# A helical minibinder against Cu-Zn superoxide dismutase

An aspartate on a β-strand of Cu-Zn superoxide dismutase marks this site, its negative charge set beside a patch of valine and isoleucine side chains. The binder is a 66-residue protein with three helices. All structures and outcomes here are computed, and none has been checked by experiment.

Target sequence: MTFSRLLIAALMLASMPAMAAEKVVAVRAISEAGSGKIIGIIKLSDSEQGLVIAPDLAELPPGQRGFHIHENPNCDALEKDGKKVAGLGAGGHYDPARSSRHEGPSGAGHSGDLPALAVAADGSADQPVVASRLKLADVINRAIVIHAGSDNYSDNPLPLGGGGARIACGIIE

Starting binder sequence: QRRRSRRIRRRLLRAMLEYFPMLGFGTDPASPAGFAEIFRELFASFTDEDLEQLYAFIQRRIRARQ

The two are predicted to dock like this:
Amino acid sequence: MTFSRLLIAALMLASMPAMAAEKVVAVRAISEAGSGKIIGIIKLSDSEQGLVIAPDLAELPPGQRGFHIHENPNCDALEKDGKKVAGLGAGGHYDPARSSRHEGPSGAGHSGDLPALAVAADGSADQPVVASRLKLADVINRAIVIHAGSDNYSDNPLPLGGGGARIACGIIE
Amino acid sequence: QRRRSRRIRRRLLRAMLEYFPMLGFGTDPASPAGFAEIFRELFASFTDEDLEQLYAFIQRRIRARQ
Repeated sequence: MTFSRLLIAALMLASMPAMAAEKVVAVRAISEAGSGKIIGIIKLSDSEQGLVIAPDLAELPPGQRGFHIHENPNCDALEKDGKKVAGLGAGGHYDPARSSRHEGPSGAGHSGDLPALAVAADGSADQPVVASRLKLADVINRAIVIHAGSDNYSDNPLPLGGGGARIACGIIE
Repeated sequence: QRRRSRRIRRRLLRAMLEYFPMLGFGTDPASPAGFAEIFRELFASFTDEDLEQLYAFIQRRIRARQ
């Protein structure tokens, strides 16, 4: 009994530290029907300036898109008020300080609020951003979500920067 | 069928090792075995169709940047 528990714990510890420097996230398009096709990847890594978020994505709407770490590692559609809502399983924006405010990447609100994702005219997104308030360890077992709308880094005039519906999601394992 | 899945995974790993440095990701080329171990758990949750989709995407991106 104790021998098996010690062996399992030792293997887990030896594996985990070797994997801590970088994380790769597969991103899928999502809808009310759930998770769909893979539209690309995001690489996450720590830097002196914060968490580096380096996307290579396709098939997104051009322009600036709302881009946030959400609290739960779950991209499923869930029911709310009798309707399936895309990506609702991810929960709210990551907010460990319980600020309950959407103030952008440099503000005092949700620490999961990232610089908006720049999507080129051809639907691709490959411009890295840095989240100065996050480290890789903060975002393990959370989701990274792309929204249909933009982000003005404020709860005014629309809540949560105006990002609205969730259109792509990846689980940070 | 297991042989096909293993070839898909090996091909994808090689493609990812080529792809990440081309994008300016902070990749340590001195530890290719470390990349294999990091991605093994990620691939475990993927179907063969998912792996083919990811491989195809990566190959298109490699070709587009050359």

The aspartate is target Asp56. In the starting model, binder Tyr19 hydrogen-bonds to it, Arg61 forms a salt bridge with it, and Leu23 and Phe57 rest against it. Binder Phe20 and Leu42 cover target Val24, while Phe46 and Leu54 cover target Ile38.

Each mutant is made from the baseline, the best design up to that point, and compared with it. Residues belong to the binder unless marked as the target's.

## The first helix and the loop after it

The binder bearing Gly26Ile+Glu41Trp is predicted to underperform the baseline by a wide margin. Loop residue Gly26 only grazes target Glu22 and Lys43, and Glu41, in helix 2, has no lasting partner. The mutant cannot be placed reliably on the target. The loop may need glycine's flexibility, but either mutation could be responsible.

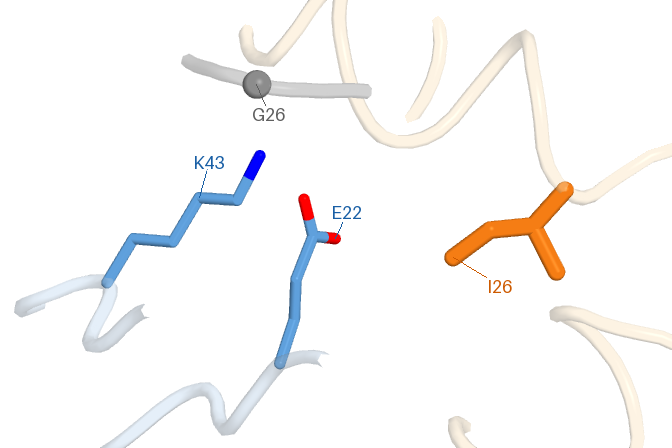
Gly26Ile near target Glu22 and Lys43, with the old side chain in gray, the new one in orange and target residues in blue. Throughout, dashed lines are the polar contacts of just the one model drawn; the discussion ignores those that don't recur across predictions.

Predicted affinity for the Tyr19Leu+Arg65Gln mutant goes down sharply. Tyr19, in helix 1, lies against target Ile41 while bonding to target Asp56, which Arg65 in helix 3 hardly reaches. No dependable complex emerges. Leucine cannot supply that hydrogen bond, making it the likelier cause.

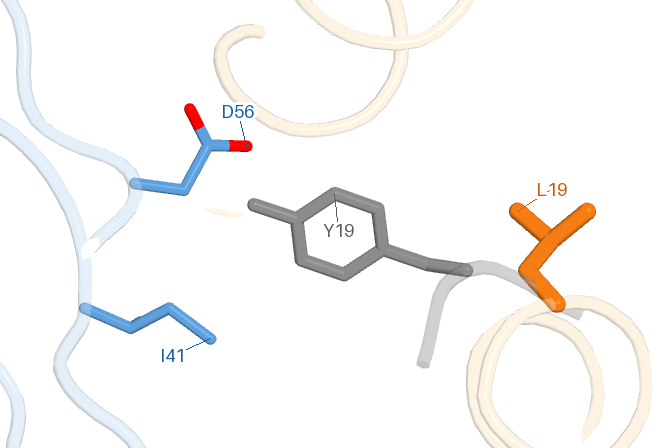
Tyr19Leu on the earlier pose, beside target Ile41 and Asp56.

## The second helix and the loop after it

Pro32Arg seems to enhance modelled affinity. Neither proline nor arginine holds a steady target contact at this helix 2 position, so the effect is presumably indirect. The binder shifts: the Leu23 backbone hydrogen-bonds to target Lys43, binder Ile38 meets target Val24, and Gln53 meets target Lys37. This mutant becomes the baseline.

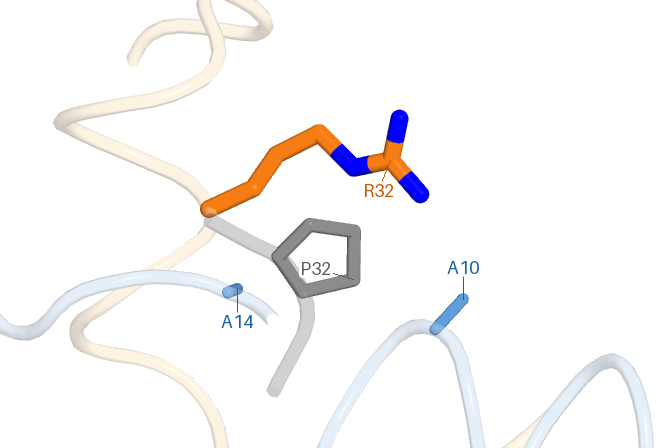
Pro32Arg with target Ala10 and Ala14, the old binder overlaid on the new pose.

The binder bearing Ala30Phe+Ala33Glu underperforms the baseline in the prediction. Neither helix 2 alanine engages the target, nor does Glu33, but Phe30 reaches target Met19. As the binder moves, Tyr19 gains packing against target Asp56 and Phe25 against target Ala54. In exchange, Leu23 loses target Ile41 and Lys43, and Phe25 leaves target Glu22, apparently a poor trade.

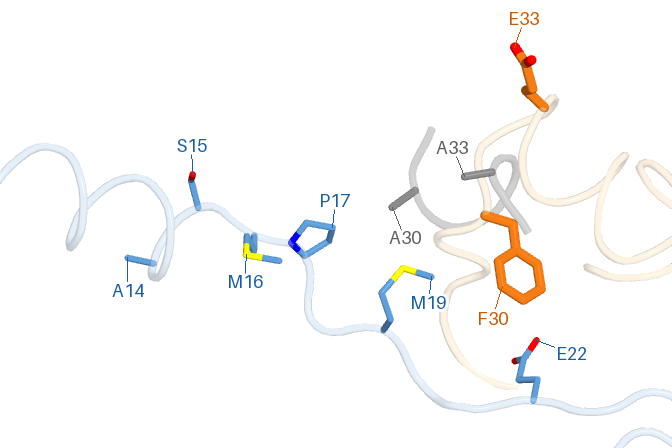
Ala30Phe+Ala33Glu, with target residues including Met19 and Glu22.

Predicted affinity for the Ala33Glu+Glu41Arg mutant stays about the same. Position 33 again has no partner. In this baseline Glu41 forms a salt bridge with target Lys23, and arginine puts a like charge there instead. The bridge therefore appears to count for little. Neither mutation is kept.

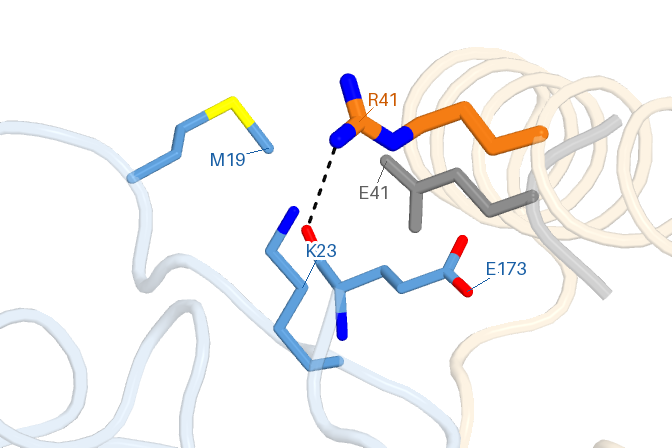
Glu41Arg with target Met19, Lys23 and Glu173.

Phe46Ile seems to leave computed affinity intact. The phenylalanine, in the loop before helix 3, covers target Ala26 and Ile38, whereas the smaller isoleucine only brushes them and target Arg28. Full aromatic coverage looks dispensable here, though the baseline retains Phe46.

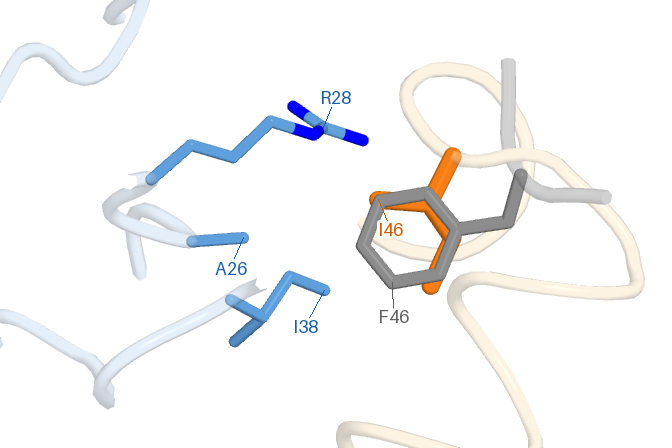
Phe46Ile beside target Ala26, Arg28 and Ile38.

The binder bearing Ala30Trp is predicted to fall far short of the baseline. Where alanine has no contact, tryptophan leans on target Glu22 and hydrogen-bonds to it. The binder shifts, however, separating Phe25 from target Lys43, binder Ile38 from target Val24, and Glu41 from target Lys23. Together with the Phe30 mutant, this suggests that a large ring here disturbs the wider fit.

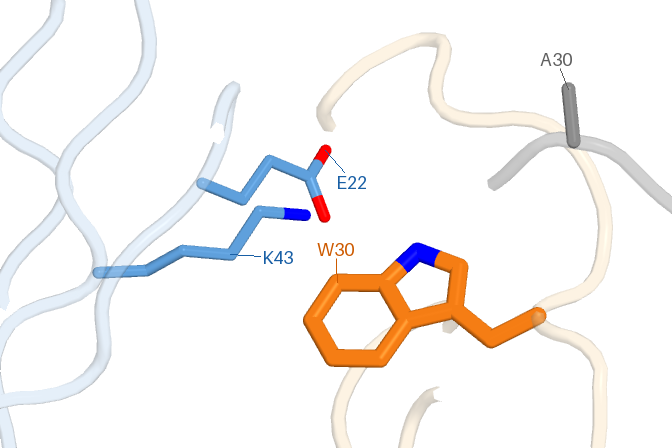
Ala30Trp with target Glu22 and Lys43, the old binder overlaid on the new pose.

## Around target Asp56, Arg28 and Lys43

Predicted affinity for the Ala33Gln+Phe57Tyr mutant drops steeply. Position 33 stays out of contact. Phe57, in helix 3, lies across target Ile39, Gly40 and Asp56. Tyrosine keeps only the glycine packing, while hydrogen-bonding to the aspartate's backbone and side chain. The new bonds may not repay the lost packing and the cost of taking a hydroxyl out of water, though Gln33 could also contribute.

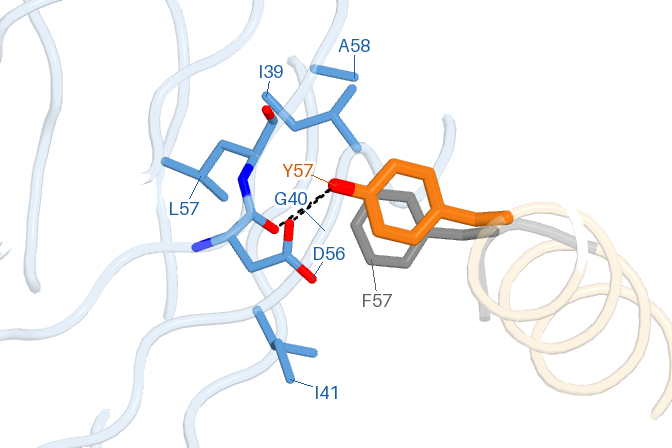
Phe57Tyr among target residues including Ile39, Gly40 and Asp56.

Asp50Glu+Arg61Leu seems to diminish predicted affinity greatly. Both original helix 3 residues form salt bridges, Asp50 with target Arg28 and Arg61 with target Asp56. The mutant finds no convincing placement. Glutamate preserves its position's charge while leucine removes one, so suspicion falls mainly on Arg61Leu.

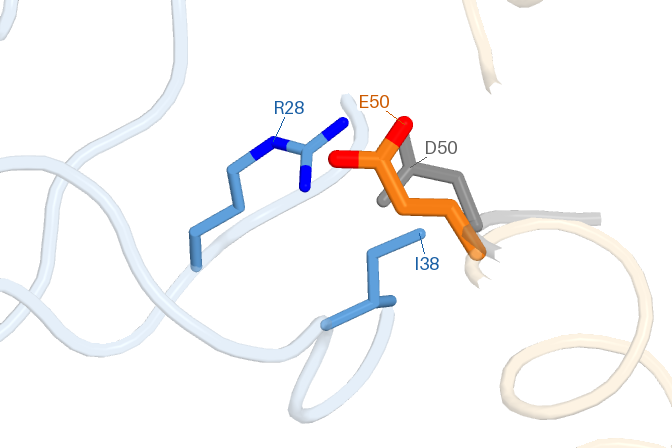
Asp50Glu on the earlier pose, beside target Arg28 and Ile38.

The binder bearing Gly24Asp does far worse than the baseline in the model. Gly24, in the loop after helix 1, just skims target Lys43. An aspartate might seem a good partner for that lysine, but the mutant's position on the target is unresolved. Contacts do not explain this; the turn may need backbone angles that favor glycine.

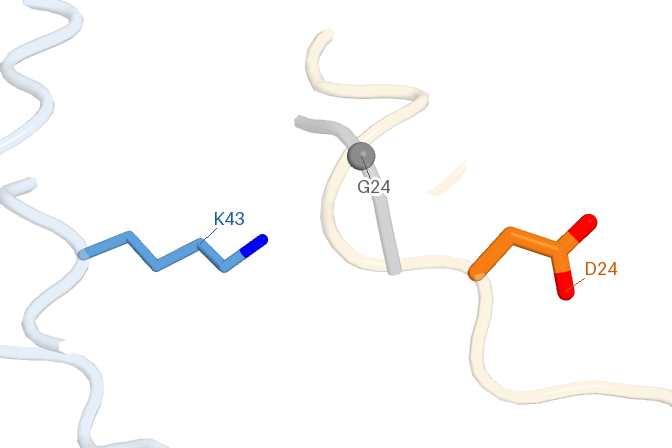
Gly24Asp on the earlier pose, near target Lys43.

Predicted affinity for the Phe57Leu+Arg61Tyr mutant goes down heavily. The pair removes both the ring over target Ile39, Gly40 and Asp56 and the positive charge paired with that aspartate. No trustworthy complex results, and the two losses cannot be weighed separately.

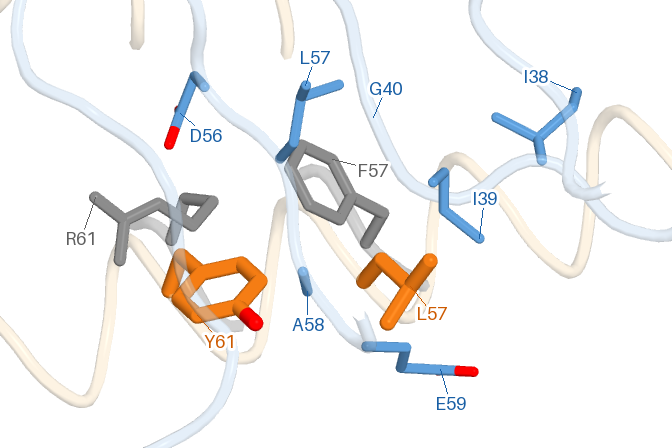
Phe57Leu+Arg61Tyr on the earlier pose, with target residues including Ile39, Gly40 and Asp56.

Leu23Met+Asp50Trp seems to cut modelled affinity severely. In helix 1, methionine preserves leucine's contacts with target Ile41, Asp56 and Lys43. Trp50 exchanges the salt bridge to target Arg28 for packing along target Gly36, Lys37 and Ile38. The binder repositions, bringing Phe46 against target Arg28 but pulling Gln53 off target Lys37 and Ile38, and Phe57 off target Asp56. Tryptophan's bulk is the more plausible cause.

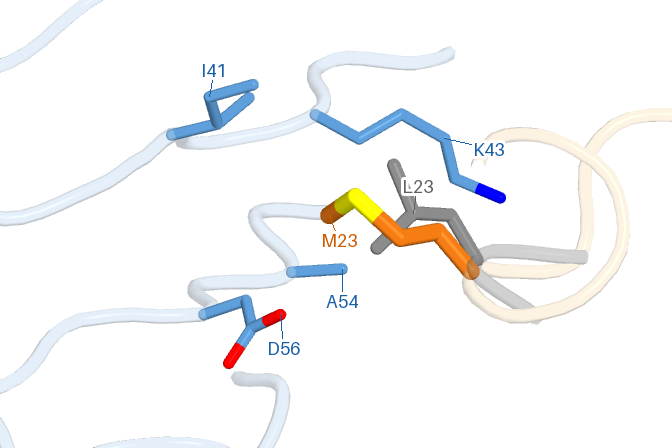
Leu23Met with target Ile41, Lys43, Ala54 and Asp56.

## Around target Glu22

The binder bearing Phe25Tyr+Gly34Arg is predicted to outperform the baseline by a wide margin. Gly34 in helix 2 has no partner, whereas arginine forms a salt bridge with target Glu22. Loop residue Phe25 touches target Glu22, Val24 and Lys43, and tyrosine retains only the lysine.

In the shifted pose, Phe20 gains target Lys43 and Leu42 gains target Val25, while Leu23 loses target Ile41 and Lys43 and Glu41 loses its salt bridge. The new charge pair is an appealing explanation, but neither mutation is tested alone. Both enter the baseline.

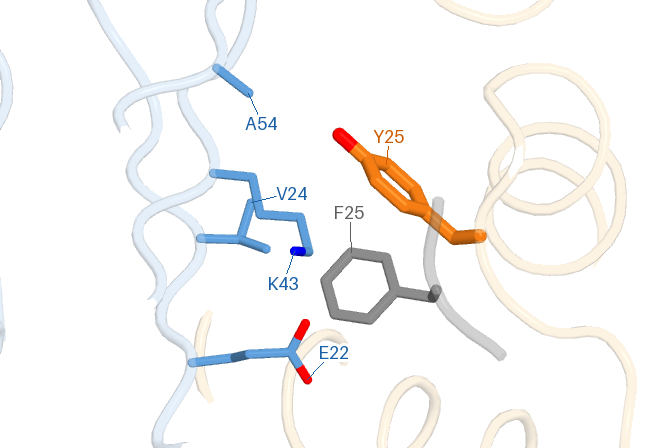
Phe25Tyr with target Glu22, Val24, Lys43 and Ala54.

Predicted affinity for the Leu23Met+Phe35Tyr mutant goes up. Leu23 has no stable contact in the current pose, and the longer, more flexible methionine reaches target Asp56. Phe35 in helix 2 only brushes target Glu22 and Lys43, while tyrosine presses against the glutamate and hydrogen-bonds to it. Binder Ile38 also settles onto that glutamate. Either mutation may supply the gain, and both carry forward.

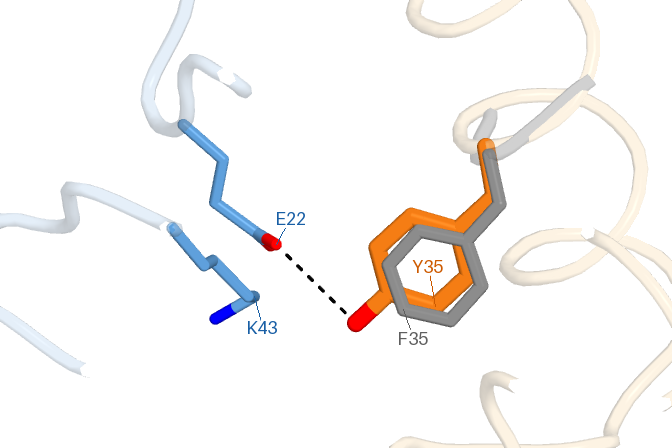
Phe35Tyr beside target Glu22 and Lys43.

## Across the strand face

Arg34Tyr+Arg61Asp seems to diminish computed affinity drastically. It removes the arginines paired with target Glu22 and Asp56, and would set a negative charge beside the latter. The model offers no reliable arrangement, consistent with these acidic residues favoring positive partners.

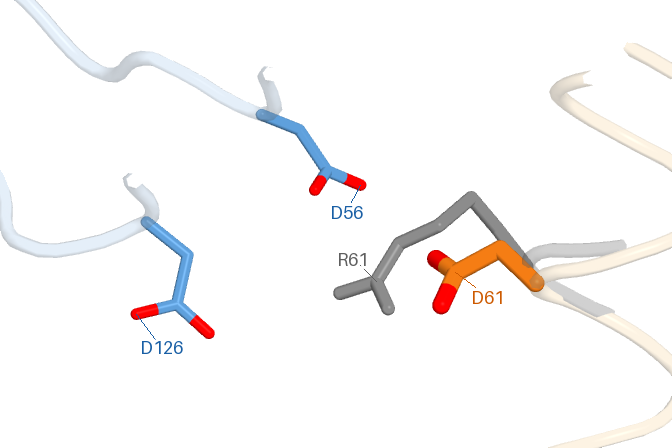
Arg61Asp on the earlier pose, with target Asp56 and Asp126.

The binder bearing Tyr19His+Phe46Leu is expected to underperform the baseline. Histidine keeps the hydrogen bond to target Asp56 but loses tyrosine's packing against target Ile41. Leu46 gives up target Ile38 and only grazes target Ala26 and Arg28. Elsewhere, Phe39 gains target Val24 and Phe20 loses target Lys43. The earlier tolerance of Ile46 points tentatively to histidine as the greater cost.

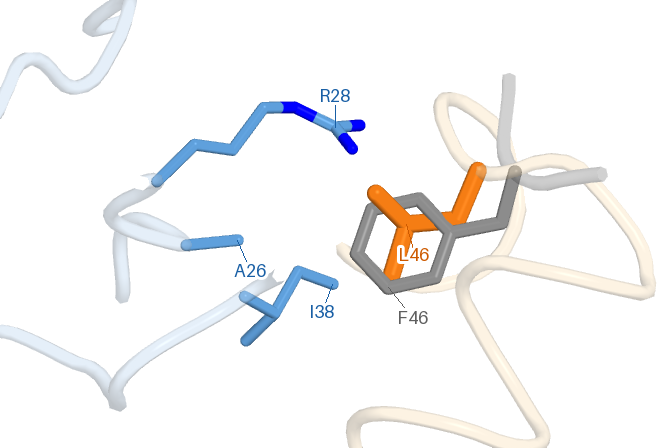
Phe46Leu beside target Ala26, Arg28 and Ile38.

Predicted affinity for the Leu42Arg mutant falls sharply. Leu42 in helix 2 covers target Val24 and Val25. Arginine still touches target Val24, bonds to its backbone and forms a salt bridge with target Glu173, but leaves target Val25. Tyr35 also loses its hold on target Glu22, and Phe20 on target Lys43. A charged side chain apparently suits this nonpolar patch poorly, even when it finds polar partners.

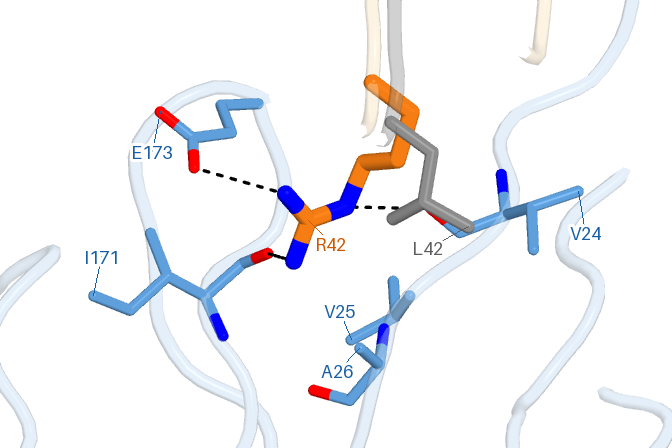
Leu42Arg with target residues including Val24, Val25 and Glu173.

Asp50Met seems to leave predicted affinity intact. Aspartate pairs with target Arg28 and touches target Ile38, and methionine lies against both without a charge. Packing can apparently stand in for this salt bridge. The baseline keeps Asp50.

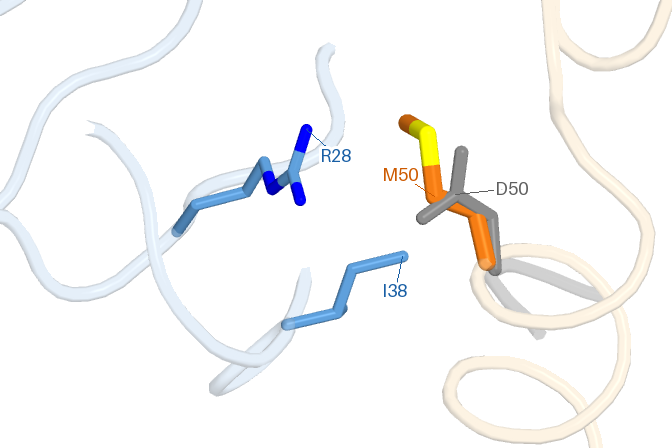
Asp50Met beside target Arg28 and Ile38.

## The whole interface

The best design is Leu23Met+Phe25Tyr+Pro32Arg+Gly34Arg+Phe35Tyr. It ranks far above the starting binder, and its interface is predicted with confidence.

Final binder sequence: QRRRSRRIRRRLLRAMLEYFPMMGYGTDPASRARYAEIFRELFASFTDEDLEQLYAFIQRRIRARQ

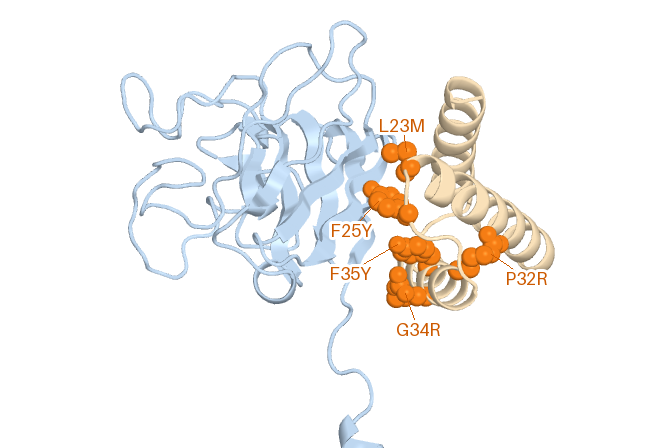
The final complex, with the target in pale blue, the binder in pale orange and side chains that differ from the start as orange spheres.

The predictions favor a binder that surrounds two acidic target residues and covers the nonpolar surface around them. At target Asp56, that means Tyr19 for a hydrogen bond plus packing, Arg61 for positive charge and Phe57 for a plain aromatic ring, with Met23 alongside. At target Glu22, the favored design supplies a similar pairing of charge and hydroxyl through Arg34 and Tyr35, although each is introduced together with another mutation.

Hydrophobic side chains at binder positions 20, 38 and 42 cover target Val24, and those at 46 and 54 cover target Ile38, whose backbone bonds to Gln53. Tyr25 rests on target Lys43, and Arg32 is favored without a steady contact of its own. There is room for isoleucine at 46, methionine at 50 and apparently a reversed charge at 41.

The predictions disfavor large rings at 30, aspartate in place of Gly24 and arginine at 42. Paired mutations also argue against replacing Tyr19, Gly26, Phe57 or Arg61, and against tryptophan at 50. An added hydrogen bond or salt bridge is best judged by what happens to the contacts around it.